# Nanobody variants against crystal protein ET79

A glutamate on a β-strand was the most distinctive residue of the site on ET79, a crystal protein from Bacteroidota. The starting nanobody gathered its CDR2 loop around this acid, with CDR1 and CDR3 on either side. All structures and outcomes here were computed, and none was tested by experiment.

Target sequence: MARSVKMTVNNNTGKVLKLRPQEPVHGKFTSGPPATIEASGSWTCTTRTGGSYGPEGTVTYETDGGNTTVEFYYNHPVGSGASSYRVSANPSDSMGYEIKGSFKGHDQNITFELYPIS

Starting nanobody: QVQLVESGGGLVQAGGSLRLSCAASGRAFRNYVMGWFRQAPGKERESVAAITGFTKTTHYADSVKGRFTISRDNSKNTVYLQMNSLKPEDTAVYYCAANQQFLTLNIEEYDYWGQGTQVTVSS

This is the structural model for those sequences.
């Protein structure tokens, strides 16, 4: 069965995020990650036609002249497997985050909210 | 990796109040969703409340809404459970738990657990 996940980043850090180009591990972008995120940006990954795997991948942005990264991991498997989402910052204390969404159904909407640490 | 230690349990009369604390160790406490769970004798562990790190958005089990309040102090790496209007059916071991994903009462999403603190409500 087809699966989609729309992912929105709400960027409250006050820093511009710049995309490191990458492709999904599984699925395809039907709306690709924006080259920069100032206040907000989004992308959508969906099951490829005839594919056996739901959308999965990592989208990575950088800031602070390349010294800081934030990775957004998503996995929305076909079948009964649970969906999984994670934010990973490097350095690990460079920003805060919260992940929001219903996390149910074939077509999910997930929001990654980013915050300054102080 | 986070370690969690609960405290504040004890014996209290029905109608009384008690405040539980959970001290967290480890970096990035603010990024954890924190939860309280409980297990009464002979029963399955059940959810009580959860709270997000930055916006402090909360979610409560129906059985405790209006009586219990979850809160957190990120400067002290501590989460609290204020329990008011206690009933004998609130008697249980109470557990603090953490997850790094999202606000949920689903026990299966929590990766880190404390050892528990006993709350006994006498009639």
């Amino acid at each position: 069965m087809a699966r989609s996940v729309k992912m929105t980043v709400n960027n409250n850090t006050g820093k511009v995020l710049k995309l490191r180009p990458q492709e999904p591990v599984h699925g395809k972008f039907t709306s690709g990650p924006p080259a920069t995120i100032e206040a907000s940006g989004s992308w959508t990954c969906t099951t490829r036609t005839g594919g056996s795997y739901g959308p999965e991948g990592t989208v990575t942005y950088e800031t602070d002249g390349g010294n800081t990264t934030v990775e957004f991991y998503y996995n929305h498997p076909v079948g009964s497997g649970a969906s999984s989402y994670r934010v990973s910052a490097n350095p690990s204390d460079s920003m805060g985050y919260e992940i929001k969404g219903s996390f149910k159904g074939h077509d999910q909407n997930i929001t990654f909210e980013l915050y300054p640490i102080s | 990796q986070v370690q969690l230690v609960e405290s504040g349990g004890g014996l209290v009369q029905a109608g009384g109040s008690l405040r539980l604390s959970c001290a967290a160790s480890g970096r990035a406490f603010r990024n954890y969703v924190m939860g309280w769970f409980r297990q009464a004798p002979g029963k399955e562990r059940e959810s009580v409340a959860a709270i997000t790190g930055f916006t402090k958005t909360t979610h409560y089990a129906d059985s405790v809404k209006g009586r219990f309040t979850i809160s957190r102090d990120n400067s002290k790496n501590t989460v609290y459970l204020q329990m008011n209007s206690l009933k004998p059916e609130d008697t249980a071991v109470y557990y603090c738990a953490a997850n790094q994903q999202f606000l949920t009462l689903n026990i299966e999403e929590y990766d880190y657990w404390g050892q528990g603190t006993q709350v006994t409500v006498s009639s």

Numbering is sequential along each chain, rather than by an antibody scheme. The glutamate was target E98, hydrogen-bonded by binder T52, F54 and T55. Each mutant was compared with its parent, the best design up to that point.

## T52->Y and F54->N

The mutant carrying T52->Y and F54->N scored below the parent. In CDR2, T52 had hydrogen-bonded to target E98, and F54 had packed against target G96, E98 and Y115. The mutant could not be placed reliably, so crowding by tyrosine and loss of the phenyl ring remained equally plausible causes.

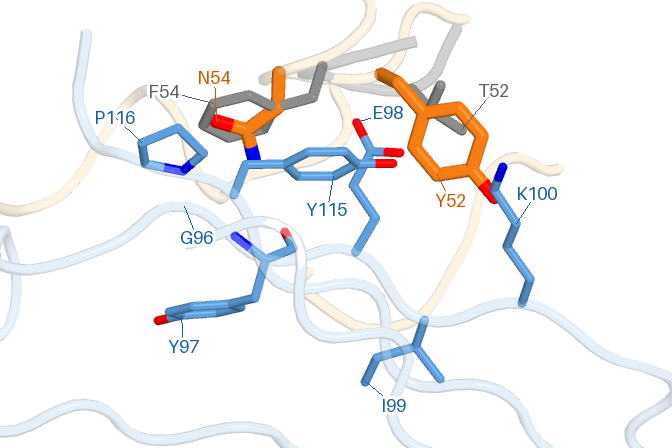
T52->Y and F54->N near target G96, E98 and Y115, with old side chains gray, new ones orange and target residues blue. In every panel, a dashed line is a polar contact in that particular model; a bond that most other predictions lack is treated as absent in the text.

## R30->F and L103->I

With R30->F and L103->I, the modelled interaction got stronger. In CDR1, R30 had made no stable contact, whereas F30 lay against target D93, G96 and I117. Glycine leaves the strand exposed, which may suit a flat ring. In CDR3, I103 gave up leucine's faint contact with target I99. Binder N31 also gained a hydrogen bond to the target M95 backbone, and binder D111 a salt bridge with target R86. Both changes were kept, with F30 the likelier contributor.

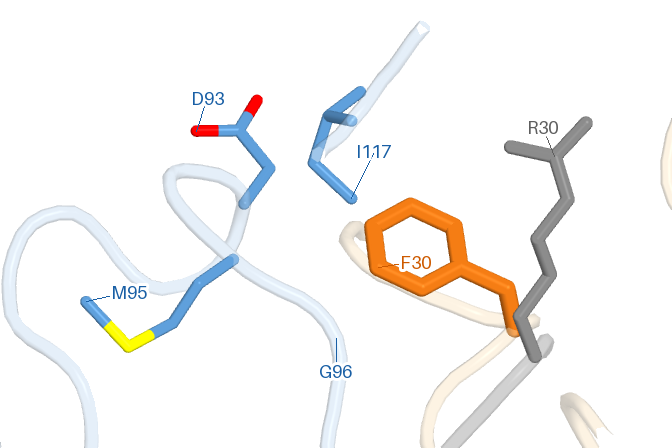
R30->F beside target D93, G96 and I117.

## F54->I and T55->N

Combining F54->I with T55->N left predicted binding about level. Isoleucine preserved most of the ring's packing but no longer reached target I117. Asparagine retained threonine's bonds to target E98 and added one to target Y115. The changes may have been neutral or offsetting, and neither was kept.

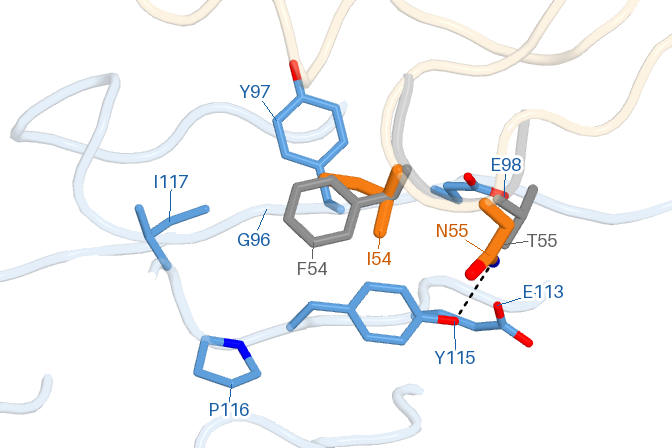
F54->I and T55->N near target E98, Y115 and I117.

## T55->E

On its own, T55->E was predicted to improve binding. Glutamate gave up threonine's side-chain hydrogen bond to target E98 but kept the backbone one, formed a salt bridge with target K100 and hydrogen-bonded to target Y115. These gains apparently outweighed the nearby negative charges of target E98 and E113. This mutant became the parent.

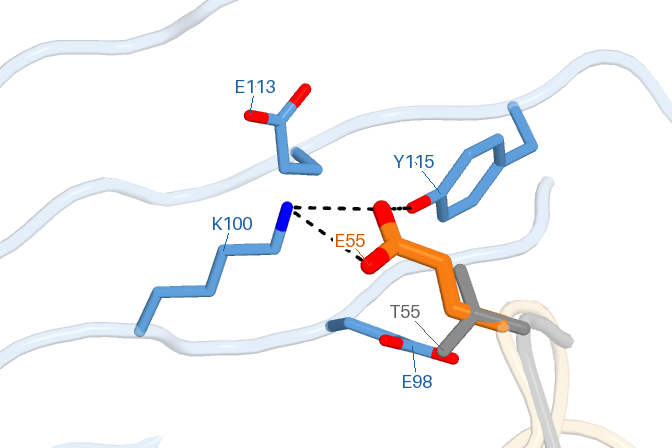
T55->E among target E98, K100, E113 and Y115.

## Q101->F

The modelled interaction got weaker with Q101->F in CDR3. Glutamine had hydrogen-bonded to the backbone of target Y85; phenylalanine packed on target S84 and Y85 but could not make that bond. Binder A28 also lost contact with target D93. The ring evidently did not repay these losses, and Q101 stayed.

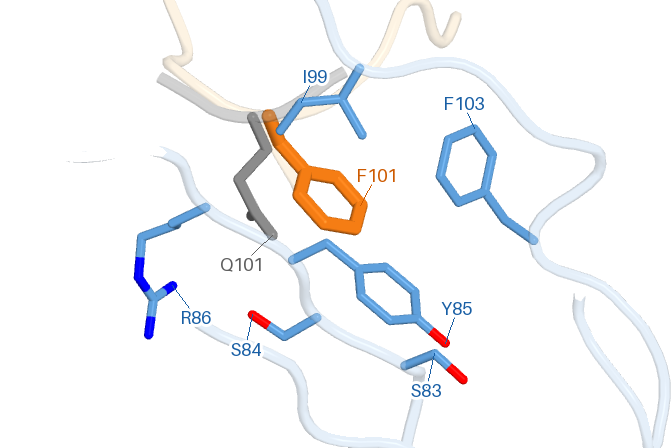
Q101->F beside target S84 and Y85.

## G53->S and T57->S

Together, G53->S and T57->S scored far below the parent. G53 had only grazed target E98, and T57 had no lasting contact. No dependable binding pose emerged, which those contacts did not explain. Glycine may have allowed a CDR2 conformation that serine disfavored.

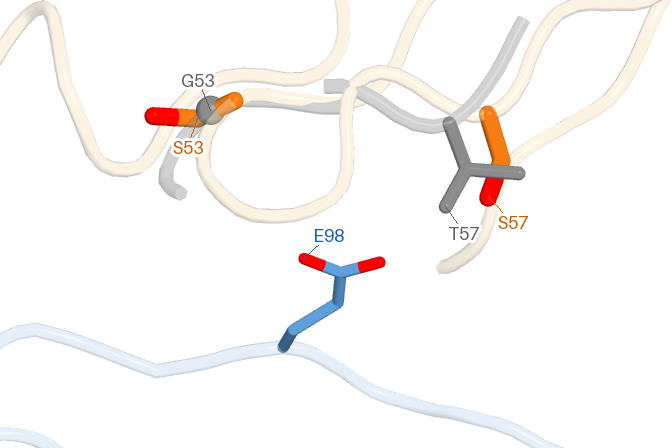
G53->S and T57->S near target E98.

## Q101->L and F102->Q

The CDR3 pair Q101->L and F102->Q scored above the parent. Leucine surrendered the bond to target Y85 and packed on target R86. Q102 preserved phenylalanine's packing on target I99 and F103 while hydrogen-bonding to the backbone of target S83 and Y85, including a link between main chains. The polar role thus seemed to shift along the loop, to a position that could both pack and bond. Both changes were carried forward.

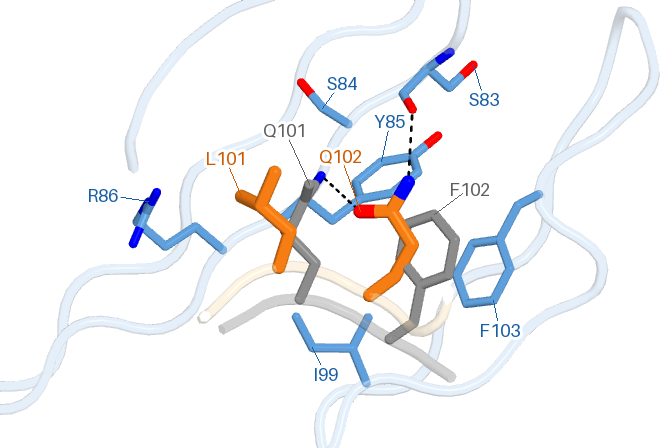
Q101->L and F102->Q near target S83, Y85, R86, I99 and F103.

## E55->A

Truncation by E55->A was predicted to impair binding. Alanine kept the backbone bond and packing with target E98 but lost the interactions with target K100 and Y115. Relief from the neighboring acids apparently did not compensate, supporting the value of the long carboxylate side chain. E55 was retained.

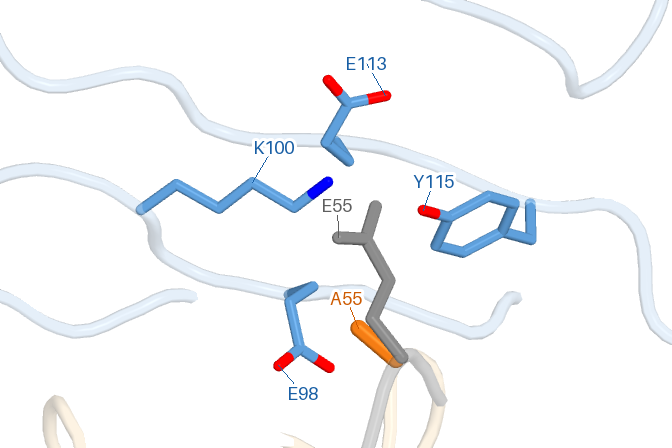
E55->A near target E98, K100 and Y115.

## T57->S and E109->L

The modelled interaction strengthened with T57->S and E109->L, and both were kept. S57 brushed target E98 as threonine had, while L109 in CDR3 lightly touched target S83, where glutamate had made no persistent contact. Binder Q102 lost its main-chain link to target Y85, so the contacts offered little explanation. The tolerance of S57 here pointed to G53->S as the earlier liability.

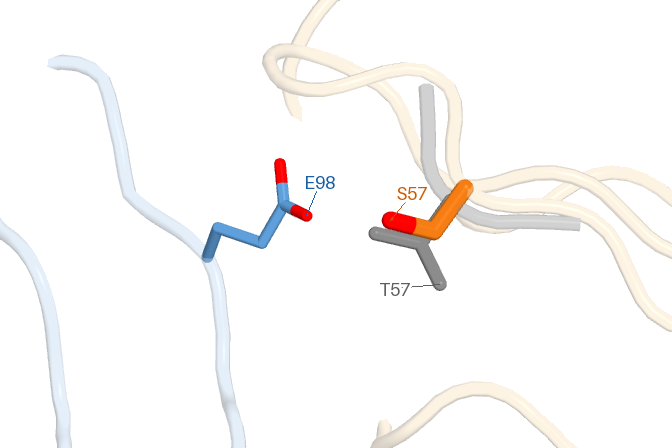
T57->S near target E98.

## F30->Y and Q102->T

Introducing F30->Y and Q102->T made the modelled interaction much weaker, leaving no reliable pose. Tyrosine added a hydroxyl to the ring that had rested on target D93, G96 and I117. Threonine was perhaps too short to reach the backbone of target S83 and Y85 as glutamine had. Either could have been responsible.

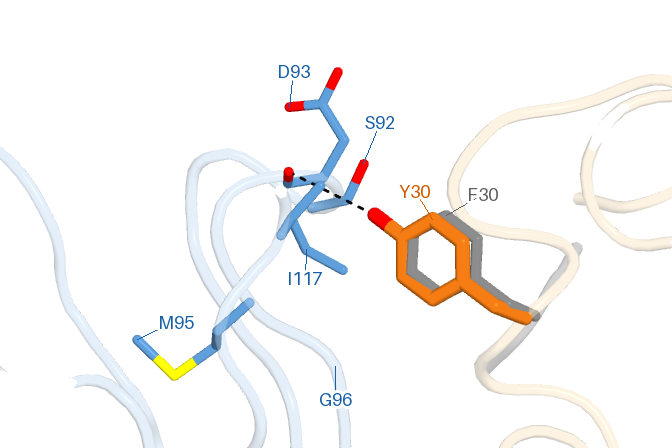
F30->Y beside target D93, G96 and I117.

## Q102->P

The single change Q102->P scored far below the parent. Proline still packed on target I99 and F103, but the hydrogen bonds to target S83 and Y85 disappeared, as did binder T52's packing on target E98. Proline has no hydrogen-bond donor and restricts the loop, and both properties may have mattered.

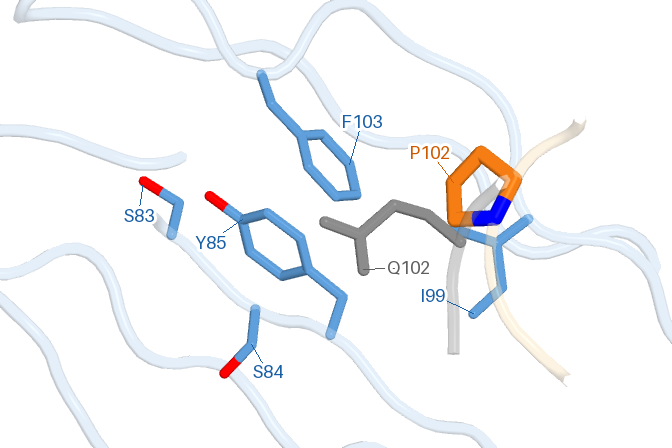
Q102->P near target S83, Y85, I99 and F103.

## N31->E and G53->R

N31->E with G53->R was predicted to impair binding severely. In CDR1, N31 had packed on target G96 and Y97 and hydrogen-bonded to the backbone of target M95 and Y97. Glutamate cannot donate such bonds, and arginine added bulk where glycine had just skimmed target E98. The complex became too uncertain to assign new contacts.

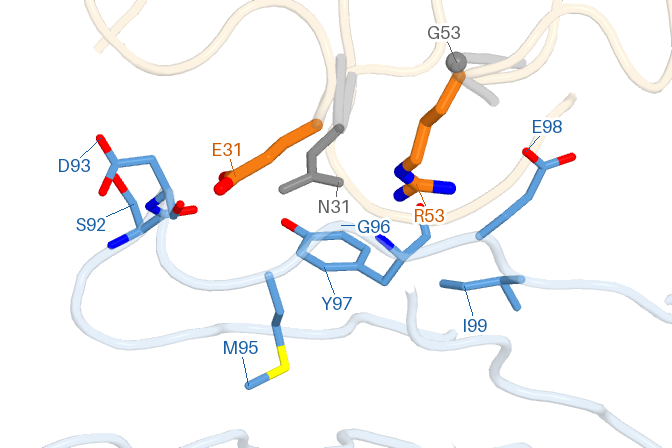
N31->E and G53->R laid onto the parent's pose, near target M95, Y97 and E98.

## G53->R and L101->R

The double arginine mutant, G53->R and L101->R, scored below the parent. R53 hydrogen-bonded to the target Y97 backbone, but binder F30 and F54 both lost contact with target G96. R101 bonded to target S84 and packed on target Y85, yet brought a like charge beside target R86, where leucine had packed. Repulsion and disturbed packing were both possible costs. Because R53 allowed a pose here, N31->E probably contributed to the preceding collapse.

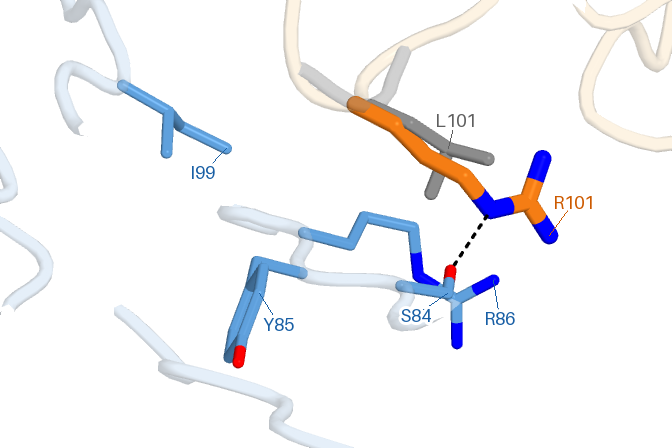
L101->R near target S84, Y85 and R86.

## F30->R and Q102->R

With F30->R and Q102->R, the modelled interaction weakened sharply and no credible pose remained. The first change removed the ring from target G96 and I117, and the second replaced the amide bonded to target S83 and Y85. Since the starting design had bound in the model with R30, the reversion alone seemed an insufficient explanation.

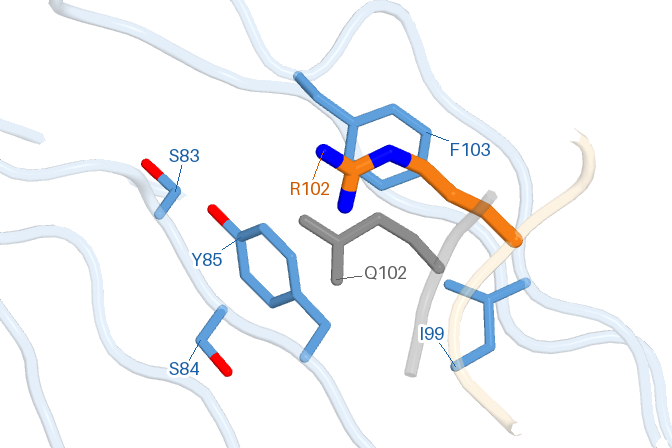
Q102->R near target S83, Y85, I99 and F103.

## F54->P

F54->P was predicted to impair binding greatly. Proline packed on target Y97 and Y115 but lost the contact with target G96 and the backbone hydrogen bond to target E98. Isoleucine had preserved both in a mutant that scored level, suggesting that these interactions mattered more than aromaticity.

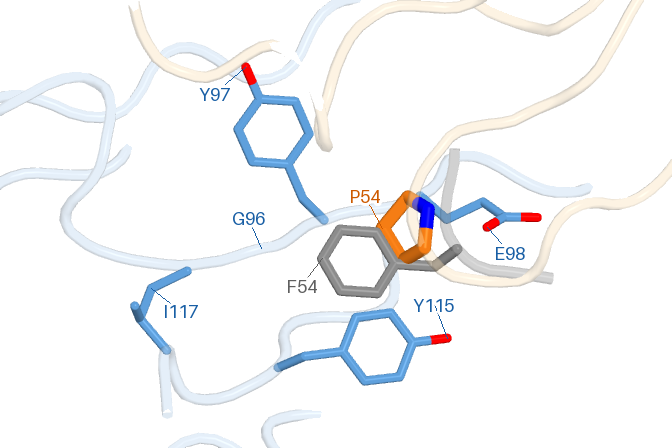
F54->P near target G96, Y97, E98 and Y115.

## A28->S and N31->D

The CDR1 changes A28->S and N31->D scored well below the parent, with no trustworthy placement. A28 had packed on target D93. Aspartate resembles asparagine in shape but lacks the amide donor that could bond to the backbone of target M95 and Y97, and it added negative charge near target D93. This echoed the N31->E mutant, although neither change at position 31 was tested alone.

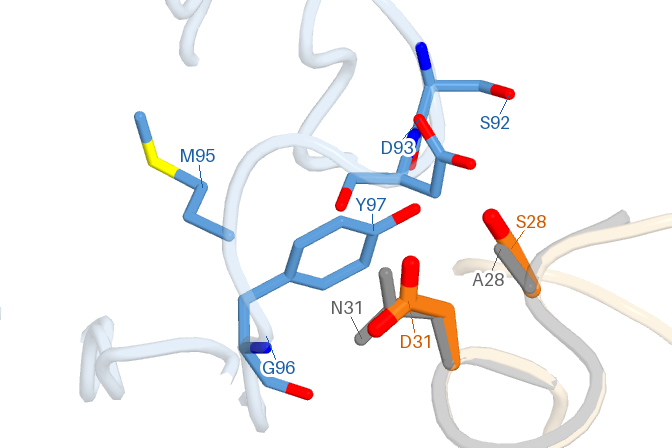
A28->S and N31->D laid onto the parent's pose, near target D93, M95 and Y97.

## The resulting design and the site's preferences

The best design carried R30->F, T55->E, T57->S, Q101->L, F102->Q, L103->I and E109->L. It scored far above the starting nanobody, and its predicted interface was confident.

Final sequence: QVQLVESGGGLVQAGGSLRLSCAASGRAFFNYVMGWFRQAPGKERESVAAITGFEKSTHYADSVKGRFTISRDNSKNTVYLQMNSLKPEDTAVYYCAANQLQITLNIELYDYWGQGTQVTVSS

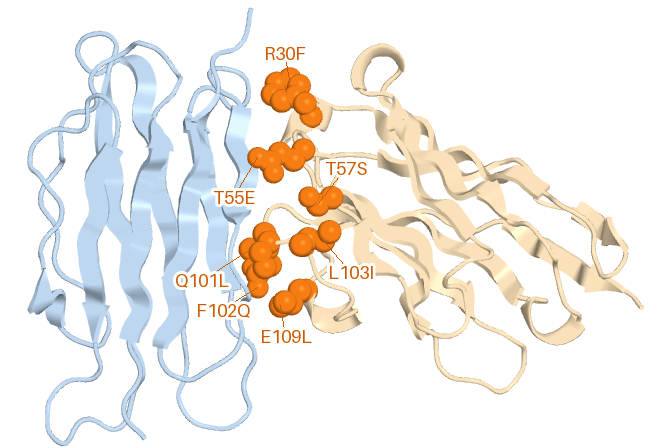
The final complex, with the target pale blue, the binder pale orange and side chains that differ from the start as orange spheres.

The predictions favored a binder that covered the target's nonpolar patches while hydrogen-bonding to its exposed backbone. In CDR1, this meant phenylalanine at 30 over target G96 and I117 and a neutral amide at 31, alongside the untested salt bridge from binder R27 to target D93. In CDR2, it meant T52 bonded to target E98, glycine at 53, a hydrophobic residue with a free backbone NH at 54, and glutamate at 55 reaching target K100. In CDR3, leucine at 101 against target R86 was favored together with glutamine at 102, which packed on target I99 and F103 and bonded to the backbone of target S83 and Y85.

The predictions argued most directly against proline at binder positions 54 and 102, alanine at 55 and phenylalanine in place of Q101. Acids at 31, replacements of G53 and arginine at 101 or 102 were also disfavored, though only ever in combination with other changes.